# Side-chain requirements of a nanobody against a Pseudomonas response regulator

A surface that mixes nonpolar side chains, exposed backbone and charged groups poses a chemical problem: a binder must cover the nonpolar parts without leaving buried polar atoms unpaired. The target here, a Pseudomonas response regulator, presented such a site across helix, strand and loop. All structures were computed, as was each mutation's effect on binding; nothing was measured.

Target sequence: MTEHKVAILLIEDDIATQILVRDVLECSGYTCTTVGSAEAGMRLLEAFKPALILLDINLPGMDGVTAARQLKSAPQTRSIKLIGMSAHALINEISQIETADFDDFITKPFSYKALLQVVEAQLAKS

Starting nanobody: EVQLVESGGGVVQPGGSLRLSCVASRIIDDNWYMAWYRQTPGNQRDWLATILSDSVIQYADSVKGRFTVSRDNAKNTVYLQMNSLRPEDTALYYCRDIVRDYWGQGTLVTVSS

In silico complex, binder last:
Amino acid sequence: MTEHKVAILLIEDDIATQILVRDVLECSGYTCTTVGSAEAGMRLLEAFKPALILLDINLPGMDGVTAARQLKSAPQTRSIKLIGMSAHALINEISQIETADFDDFITKPFSYKALLQVVEAQLAKS
Amino acid sequence: EVQLVESGGGVVQPGGSLRLSCVASRIIDDNWYMAWYRQTPGNQRDWLATILSDSVIQYADSVKGRFTVSRDNAKNTVYLQMNSLRPEDTALYYCRDIVRDYWGQGTLVTVSS
């Protein structure tokens, strides 16, 4: 069988979350590349085009809201589906304009099923 | 600190092949994401290929089907196999550690008859 796995980029500083998300996604037939900062993610996106980005809003350095705005304003990345990962309370505090840069959100903590449902839904909207 | 050293460049006839190597001088951590670029004088570096894992590899359209990137983690080495070389492939070839933004010194490839 030829495998053309859909490539997902995870921008997340917490190593345990990186391991969890990668395991869930790879067991479901995706590839999951991880970086620990928005800055590293931006450098990677210069040389790599994933089908979807999972972006933690609460990052050291450049935060996820700022990163999302930059990704959606650049022609080479604006078409990539962008799912925010955030605590429920933080999502409620983010302005409607700032949330408009994201295609969807997943609330931490999340179940394996919830993660896959959001990812699969966004990839289906292409 | 990591140093990257490219090697394997040389002079080759059109239609020929070369294999470039990029050796990292120190231990590579979990985020060993590598790319190959090339540059002609007076121009910006052109991206050619990226390897994030054995299963996540992307190529520029200009080299797809002719170039293959691979890596050997035990040797801290990334390879670029270049086949069906053309005169327009003549350039200085660089590897890059993308996340840390380290570059090698480059290795020269000349394709001429």
């Amino acid at each position: 069988m030829t495998e053309h796995k859909v490539a997902i980029l995870l921008i997340e500083d917490d190593i345990a979350t990186q391991i969890l998300v990668r395991d869930v996604l790879e067991c479901s037939g995706y590839t999951c590349t991880t970086v620990g900062s928005a800055e590293a993610g931006m450098r990677l996106l210069e040389a790599f085009k994933p089908a979807l980005i999972l972006l933690d809003i609460n990052l050291p350095g450049m935060d996820g809201v700022t990163a999302a705005r930059q990704l959606k304003s650049a022609p080479q990345t604006r078409s990539i589906k962008l799912i925010g990962m955030s605590a429920h309370a933080l999502i409620n505090e983010i302005s409607q304009i700032e949330t408009a840069d994201f295609d969807d959100f997943i609330t931490k903590p999340f179940s394996y099923k919830a993660l896959l449902q959001v990812v699969e839904a966004q990839l289906a909207k292409s | 600190e990591v140093q990257l050293v490219e090697s394997g460049g040389g002079v080759v006839q059109p239609g020929g092949s070369l294999r470039l190597s990029c050796v990292a001088s120190r231990i590579i951590d979990d985020n060993w994401y590598m790319a190959w670029y090339r540059q002609t004088p007076g121009n910006q570096r052109d991206w050619l290929a990226t390897i994030l894992s054995d299963s996540v590899i992307q190529y520029a359209d200009s080299v797809k089907g002719r170039f293959t990137v691979s890596r050997d983690n035990a040797k801290n080495t990334v390879y670029l196999q270049m086949n069906s070389l053309r005169p327009e492939d003549t350039a200085l070839y660089y590897c890059r550690d993308i996340v840390r933004d380290y570059w090698g010194q480059g290795t020269l490839v000349t394709v001429s008859s």

Each round mutated the best design so far, called the baseline. Numbering ran sequentially along each chain rather than following an antibody scheme.

## Round 1: p.Leu52Phe

The CDR2 mutation p.Leu52Phe ranked worse than the starting design and was dropped. Leucine had lain against target Thr33, Leu44 and Phe48, whereas the variant could not be placed reliably. An aromatic ring may have been too bulky there.

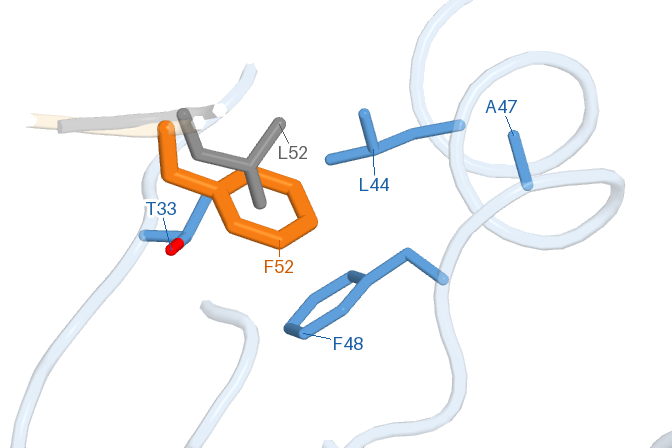
Binder p.Leu52Phe, with the old side chain gray, the new one orange, and target Thr33, Leu44, Ala47 and Phe48 blue. Throughout, dashed lines are the polar contacts of just the one model drawn; the text counts only contacts that most of the models share.

## Round 2: p.Ile98Pro

In CDR3, p.Ile98Pro left predicted binding essentially unchanged and was not adopted. Isoleucine had rested on target Arg43 and Leu44. Proline kept the Leu44 contact and made a backbone hydrogen bond to Arg43, while binder Asn31 gained a hydrogen bond to target Thr34, perhaps offsetting the lost packing.

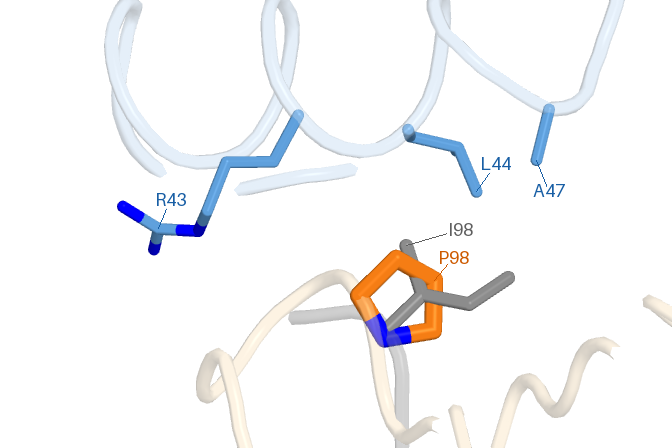
Binder p.Ile98Pro with target Arg43, Leu44 and Ala47.

## Round 3: p.Ser55Arg

With p.Ser55Arg in CDR2, the nanobody outperformed the baseline in silico and replaced it. Serine had only grazed target Thr31, and arginine lay near target Lys5. Because like charges repel, these contacts did not explain the gain.

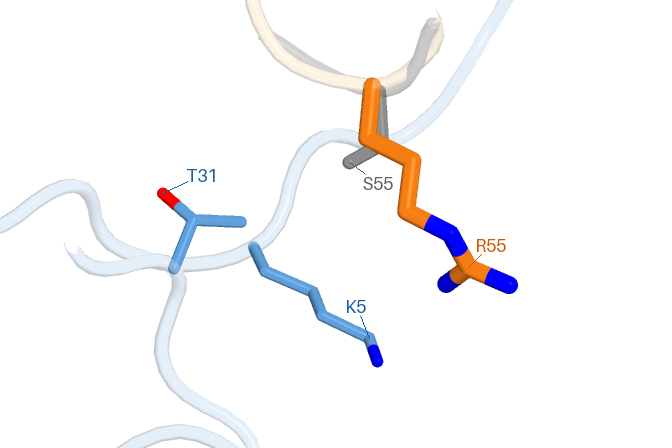
Binder p.Ser55Arg with target Lys5 and Thr31.

## Round 4: p.Ile98Tyr

Predicted binding fell sharply with p.Ile98Tyr, which was discarded. Isoleucine's packing against target Arg43 and Leu44 gave way to an uncertain binding mode. Since proline had been tolerated, the position probably needed a compact side chain.

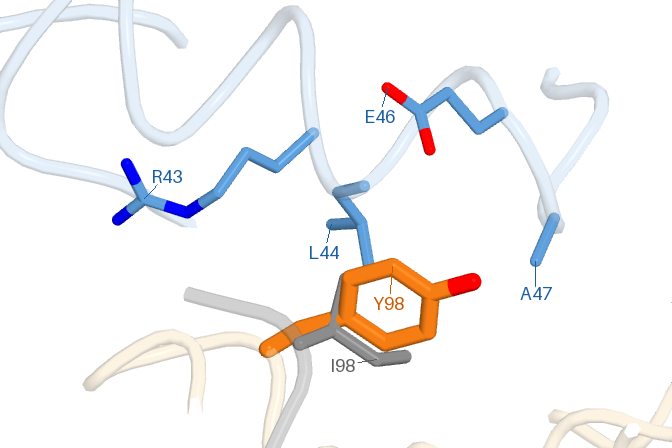
Binder p.Ile98Tyr with target Arg43, Leu44, Glu46 and Ala47.

## Round 5: p.Tyr33His, p.Ala35Ile and p.Arg55Asn

Together, p.Tyr33His, p.Ala35Ile and p.Arg55Asn underperformed in silico, so the baseline stood. In CDR1, histidine preserved tyrosine's contact with target Thr33 and its hydrogen bond to the Thr34 backbone, but no longer reached Leu44. Binder Ile35 packed against target Ala47, which alanine had scarcely touched, while binder Asn55 found no steady partner.

Elsewhere, binder Thr50 lost its packing on target Ala47, and binder Arg96 lost its salt bridge to target Glu46 and lay near positively charged Arg43. Binder Asp54 approached target Glu26, another like-charge pairing, although binder Asn31 gained a hydrogen bond to target Thr34. No single mutation could be blamed.

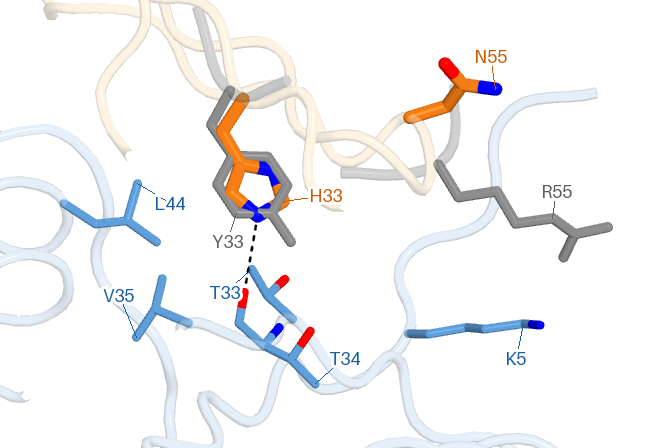
Binder p.Tyr33His and p.Arg55Asn with target Lys5, Thr33, Thr34 and Leu44.

## Round 6: p.Tyr33Thr, p.Ala35Val and p.Ile57Val

The combination of p.Tyr33Thr, p.Ala35Val and p.Ile57Val ranked worse and was set aside. No dependable complex emerged. Binder Ala35 and Ile57 had made little or no target contact, so losing the Tyr33 ring was a plausible cause, though not an isolated one.

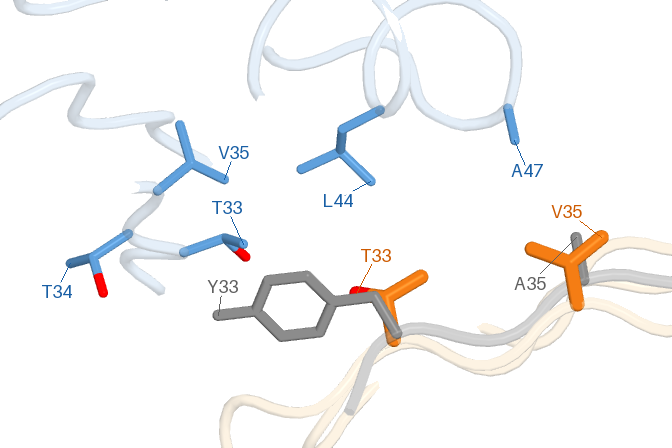
Binder p.Tyr33Thr and p.Ala35Val with target Thr33, Thr34, Leu44 and Ala47.

## Round 7: p.Tyr33Asn

On its own, p.Tyr33Asn ranked far worse and was rejected. Tyrosine had spanned target Thr33 and Leu44 while hydrogen bonding to the Thr34 backbone, but the variant's placement was uncertain. A short amide probably could not bridge strand and helix in that way.

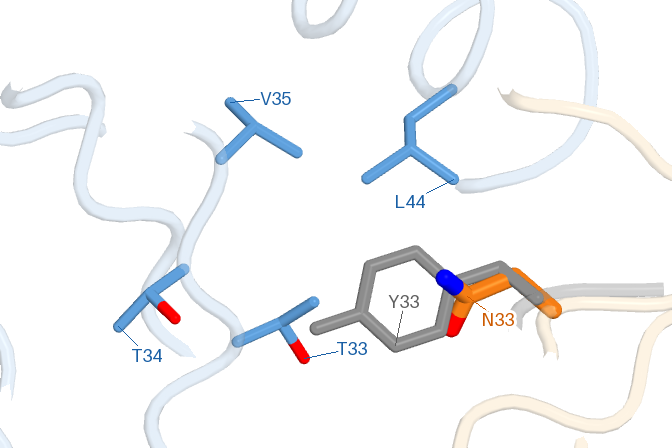
Binder p.Tyr33Asn with target Thr33, Thr34, Val35 and Leu44.

## Round 8: p.Arg55Lys

The mutation p.Arg55Lys ranked about level with the baseline, and arginine stayed. Lysine likewise sat near target Lys5, suggesting that arginine's particular guanidinium group was not required.

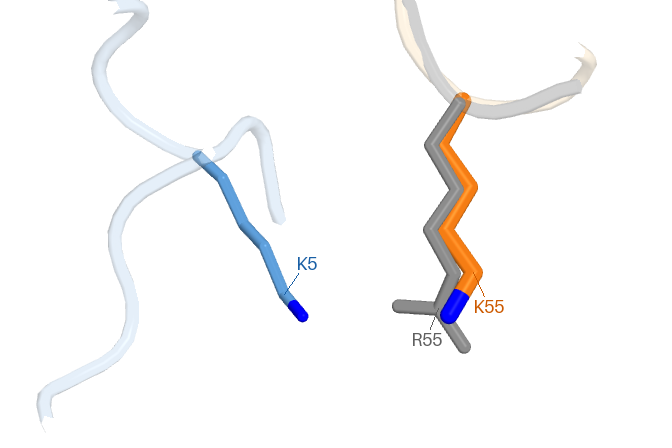
Binder p.Arg55Lys with target Lys5.

## Round 9: p.Tyr33Asn, p.Leu52Tyr and p.Ile57Ser

Combining p.Tyr33Asn, p.Leu52Tyr and p.Ile57Ser greatly reduced predicted binding, and none was retained. Binder Tyr33 and Leu52 had both covered target Thr33 and Leu44; the variant had no convincing docked arrangement. Asparagine alone had already caused a large loss, leaving the other mutations' effects unresolved.

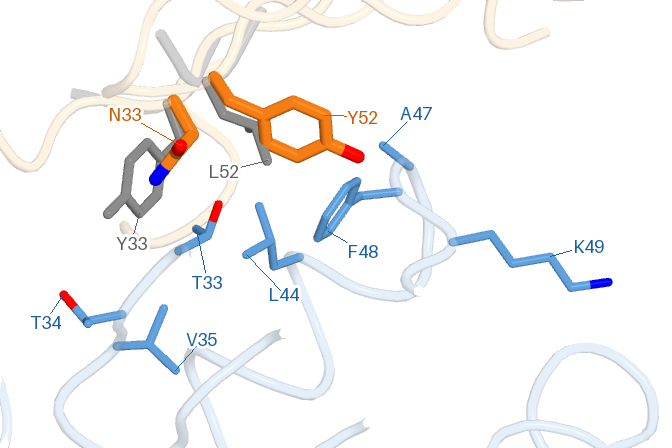
Binder p.Leu52Tyr and p.Tyr33Asn, laid onto the earlier design's pose, with target Thr33, Thr34, Leu44 and Phe48.

## Round 10: p.Asn31Ser, p.Leu52Met and p.Arg55Gly

A variant carrying p.Asn31Ser, p.Leu52Met and p.Arg55Gly underperformed by a wide margin in silico and was dropped. Its contacts could not be assigned reliably. Flexible methionine may have fitted target Thr33, Leu44 and Phe48 less well than leucine, or glycine may have loosened CDR2, but the effects were inseparable.

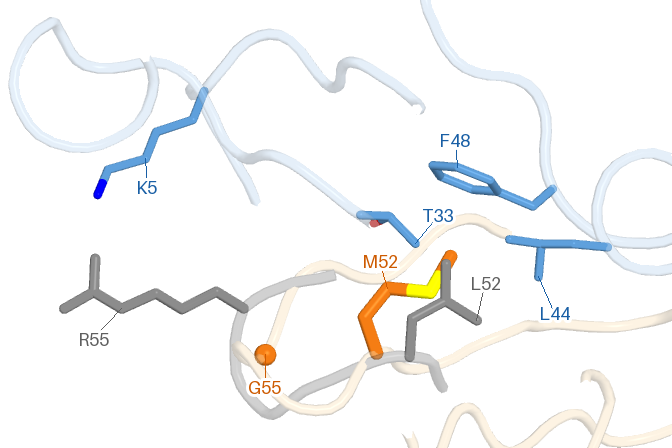
Binder p.Leu52Met and p.Arg55Gly with target Lys5, Thr33, Leu44 and Phe48.

## Round 11: p.Asn31Gln, p.Leu52Ile and p.Val99Ile

Combining p.Asn31Gln, p.Leu52Ile and p.Val99Ile greatly improved predicted binding, and all three entered the baseline. Binder Asn31 had merely brushed target Thr34, whereas the longer glutamine hydrogen bonded to target Gln18 and to both the side chain and backbone of Thr34. Binder Ile52 held target Thr33 and Phe48 but gave up Leu44. Binder Ile99 kept valine's backbone hydrogen bond to target Arg43 and added packing against Ala40. Extra reach at positions 31 and 99 plausibly helped, although no mutation was tested alone.

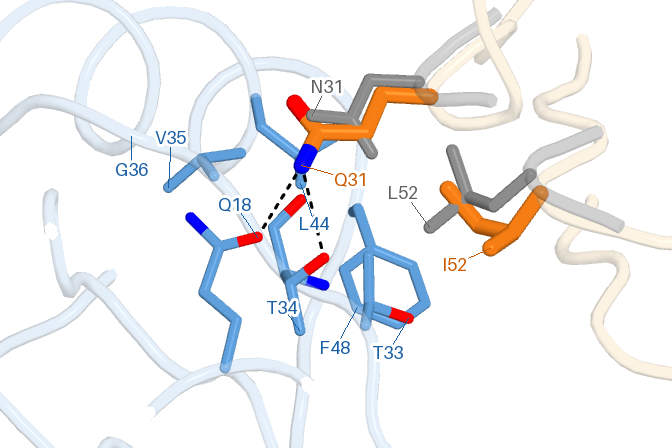
Binder p.Leu52Ile and p.Asn31Gln with target Gln18, Thr33, Thr34, Leu44 and Phe48.

## Round 12: p.Gln58Tyr

In CDR2, p.Gln58Tyr ranked far worse, so glutamine remained. It had lain against target Phe48 and hydrogen bonded to the Lys49 backbone. The variant yielded no trustworthy complex, possibly because a rigid ring could not reproduce that geometry.

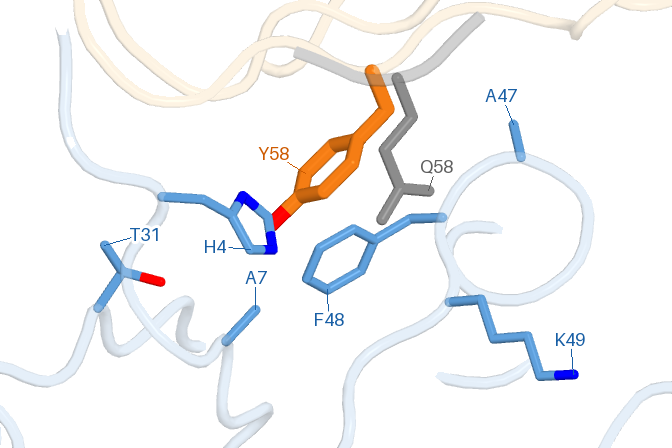
Binder p.Gln58Tyr with target Thr31, Ala47, Phe48 and Lys49.

## Round 13: p.Ile57Lys

The neighbouring mutation p.Ile57Lys ranked better and was carried forward. Neither side chain touched the target steadily, although binder Ile98 gained contact with target Ala47. The benefit may have been indirect; contacts at position 57 did not account for it.

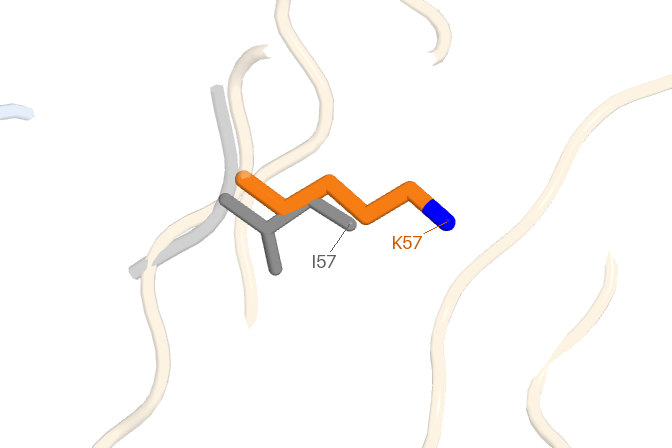
Binder p.Ile57Lys, with no target residue close enough to be drawn.

## Round 14: p.Ile98Tyr

Retested on the updated baseline, p.Ile98Tyr again ranked far worse and was rejected. Isoleucine had been lying against target Leu44 and Ala47, and the variant could not be positioned with confidence, consistent with limited room beside this helix.

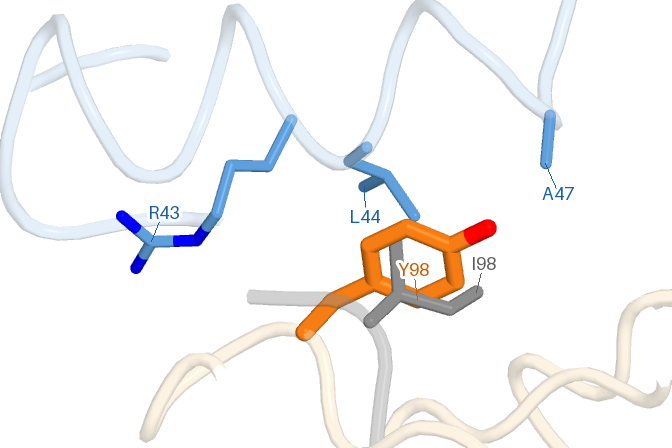
Binder p.Ile98Tyr with target Arg43, Leu44 and Ala47.

## Round 15: p.Arg96Tyr

After p.Arg96Tyr in CDR3, predicted binding was about the same, and the baseline was kept. The salt bridge to target Glu46 disappeared, and tyrosine only skimmed target Arg43. Binder Ile98 exchanged its contact with target Ala47 for a backbone hydrogen bond to Arg43, while binder Ile99 shifted from target Ala40 to Val35. Either the salt bridge contributed little or these adjustments compensated.

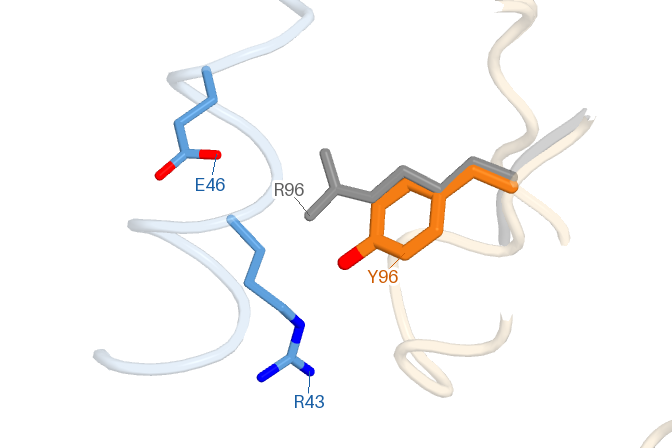
Binder p.Arg96Tyr with target Arg43 and Glu46.

## Round 16: p.Val56Ser, p.Gln58Lys and p.Arg100Trp

Jointly, p.Val56Ser, p.Gln58Lys and p.Arg100Trp underperformed severely in silico and were discarded. No reliable binding mode was found. Binder Val56 had covered target Thr31 and Phe48, and binder Gln58 had engaged Phe48 and the Lys49 backbone, whereas binder Arg100 had hardly reached target Arg43. The CDR2 losses offered a plausible but unproven explanation.

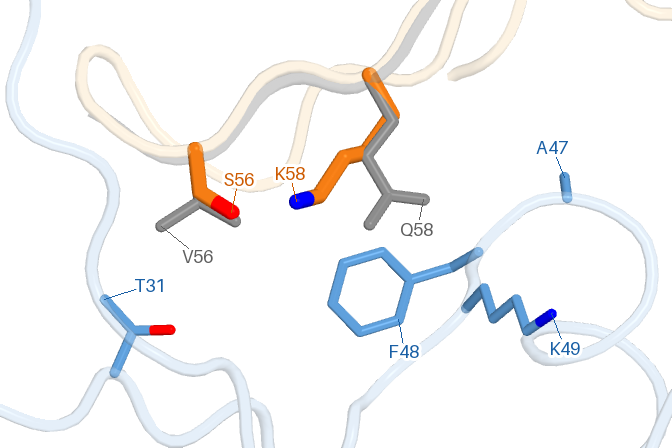
Binder p.Gln58Lys and p.Val56Ser, laid onto the earlier design's pose, with target Thr31, Ala47, Phe48 and Lys49.

## The resulting design and the preferences of the site

The best design, from round 13, carried p.Asn31Gln, p.Leu52Ile, p.Ser55Arg, p.Ile57Lys and p.Val99Ile. It ranked far better than the starting nanobody, and its interface was predicted with confidence.

Final sequence: EVQLVESGGGVVQPGGSLRLSCVASRIIDDQWYMAWYRQTPGNQRDWLATIISDRVKQYADSVKGRFTVSRDNAKNTVYLQMNSLRPEDTALYYCRDIIRDYWGQGTLVTVSS

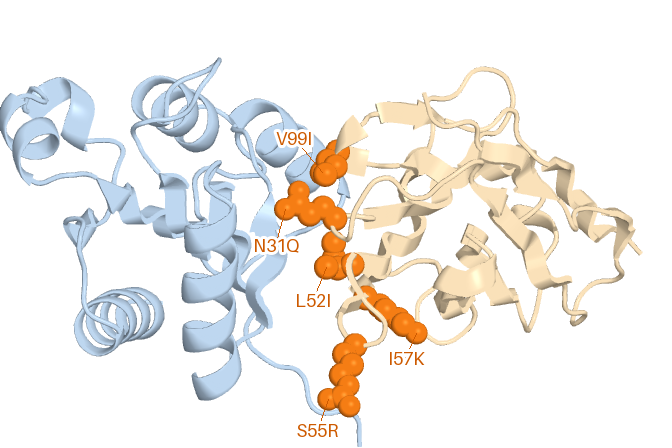
The final complex, with the target pale blue, the binder pale orange and the side chains that differ from the start as orange spheres.

The predictions favored compact aliphatic side chains at binder positions 52, 56 and 98, covering target Thr31, Thr33, Leu44, Ala47 and Phe48. They also favored binder Tyr33 and Gln58, each combining packing with a hydrogen bond to target backbone. Binder Gln31, reaching polar partners, and Ile99, adding nonpolar contact, were favored as a set with Ile52. Positive side chains at binder positions 55 and 57 ranked well without a clear contact explanation, and position 96 accepted arginine or tyrosine. Binder Trp47, Thr50 and Asp101 also contacted the target but were never varied.

The predictions argued against aromatic rings at binder positions 52, 58 and 98, and against replacing binder Tyr33 with a smaller side chain.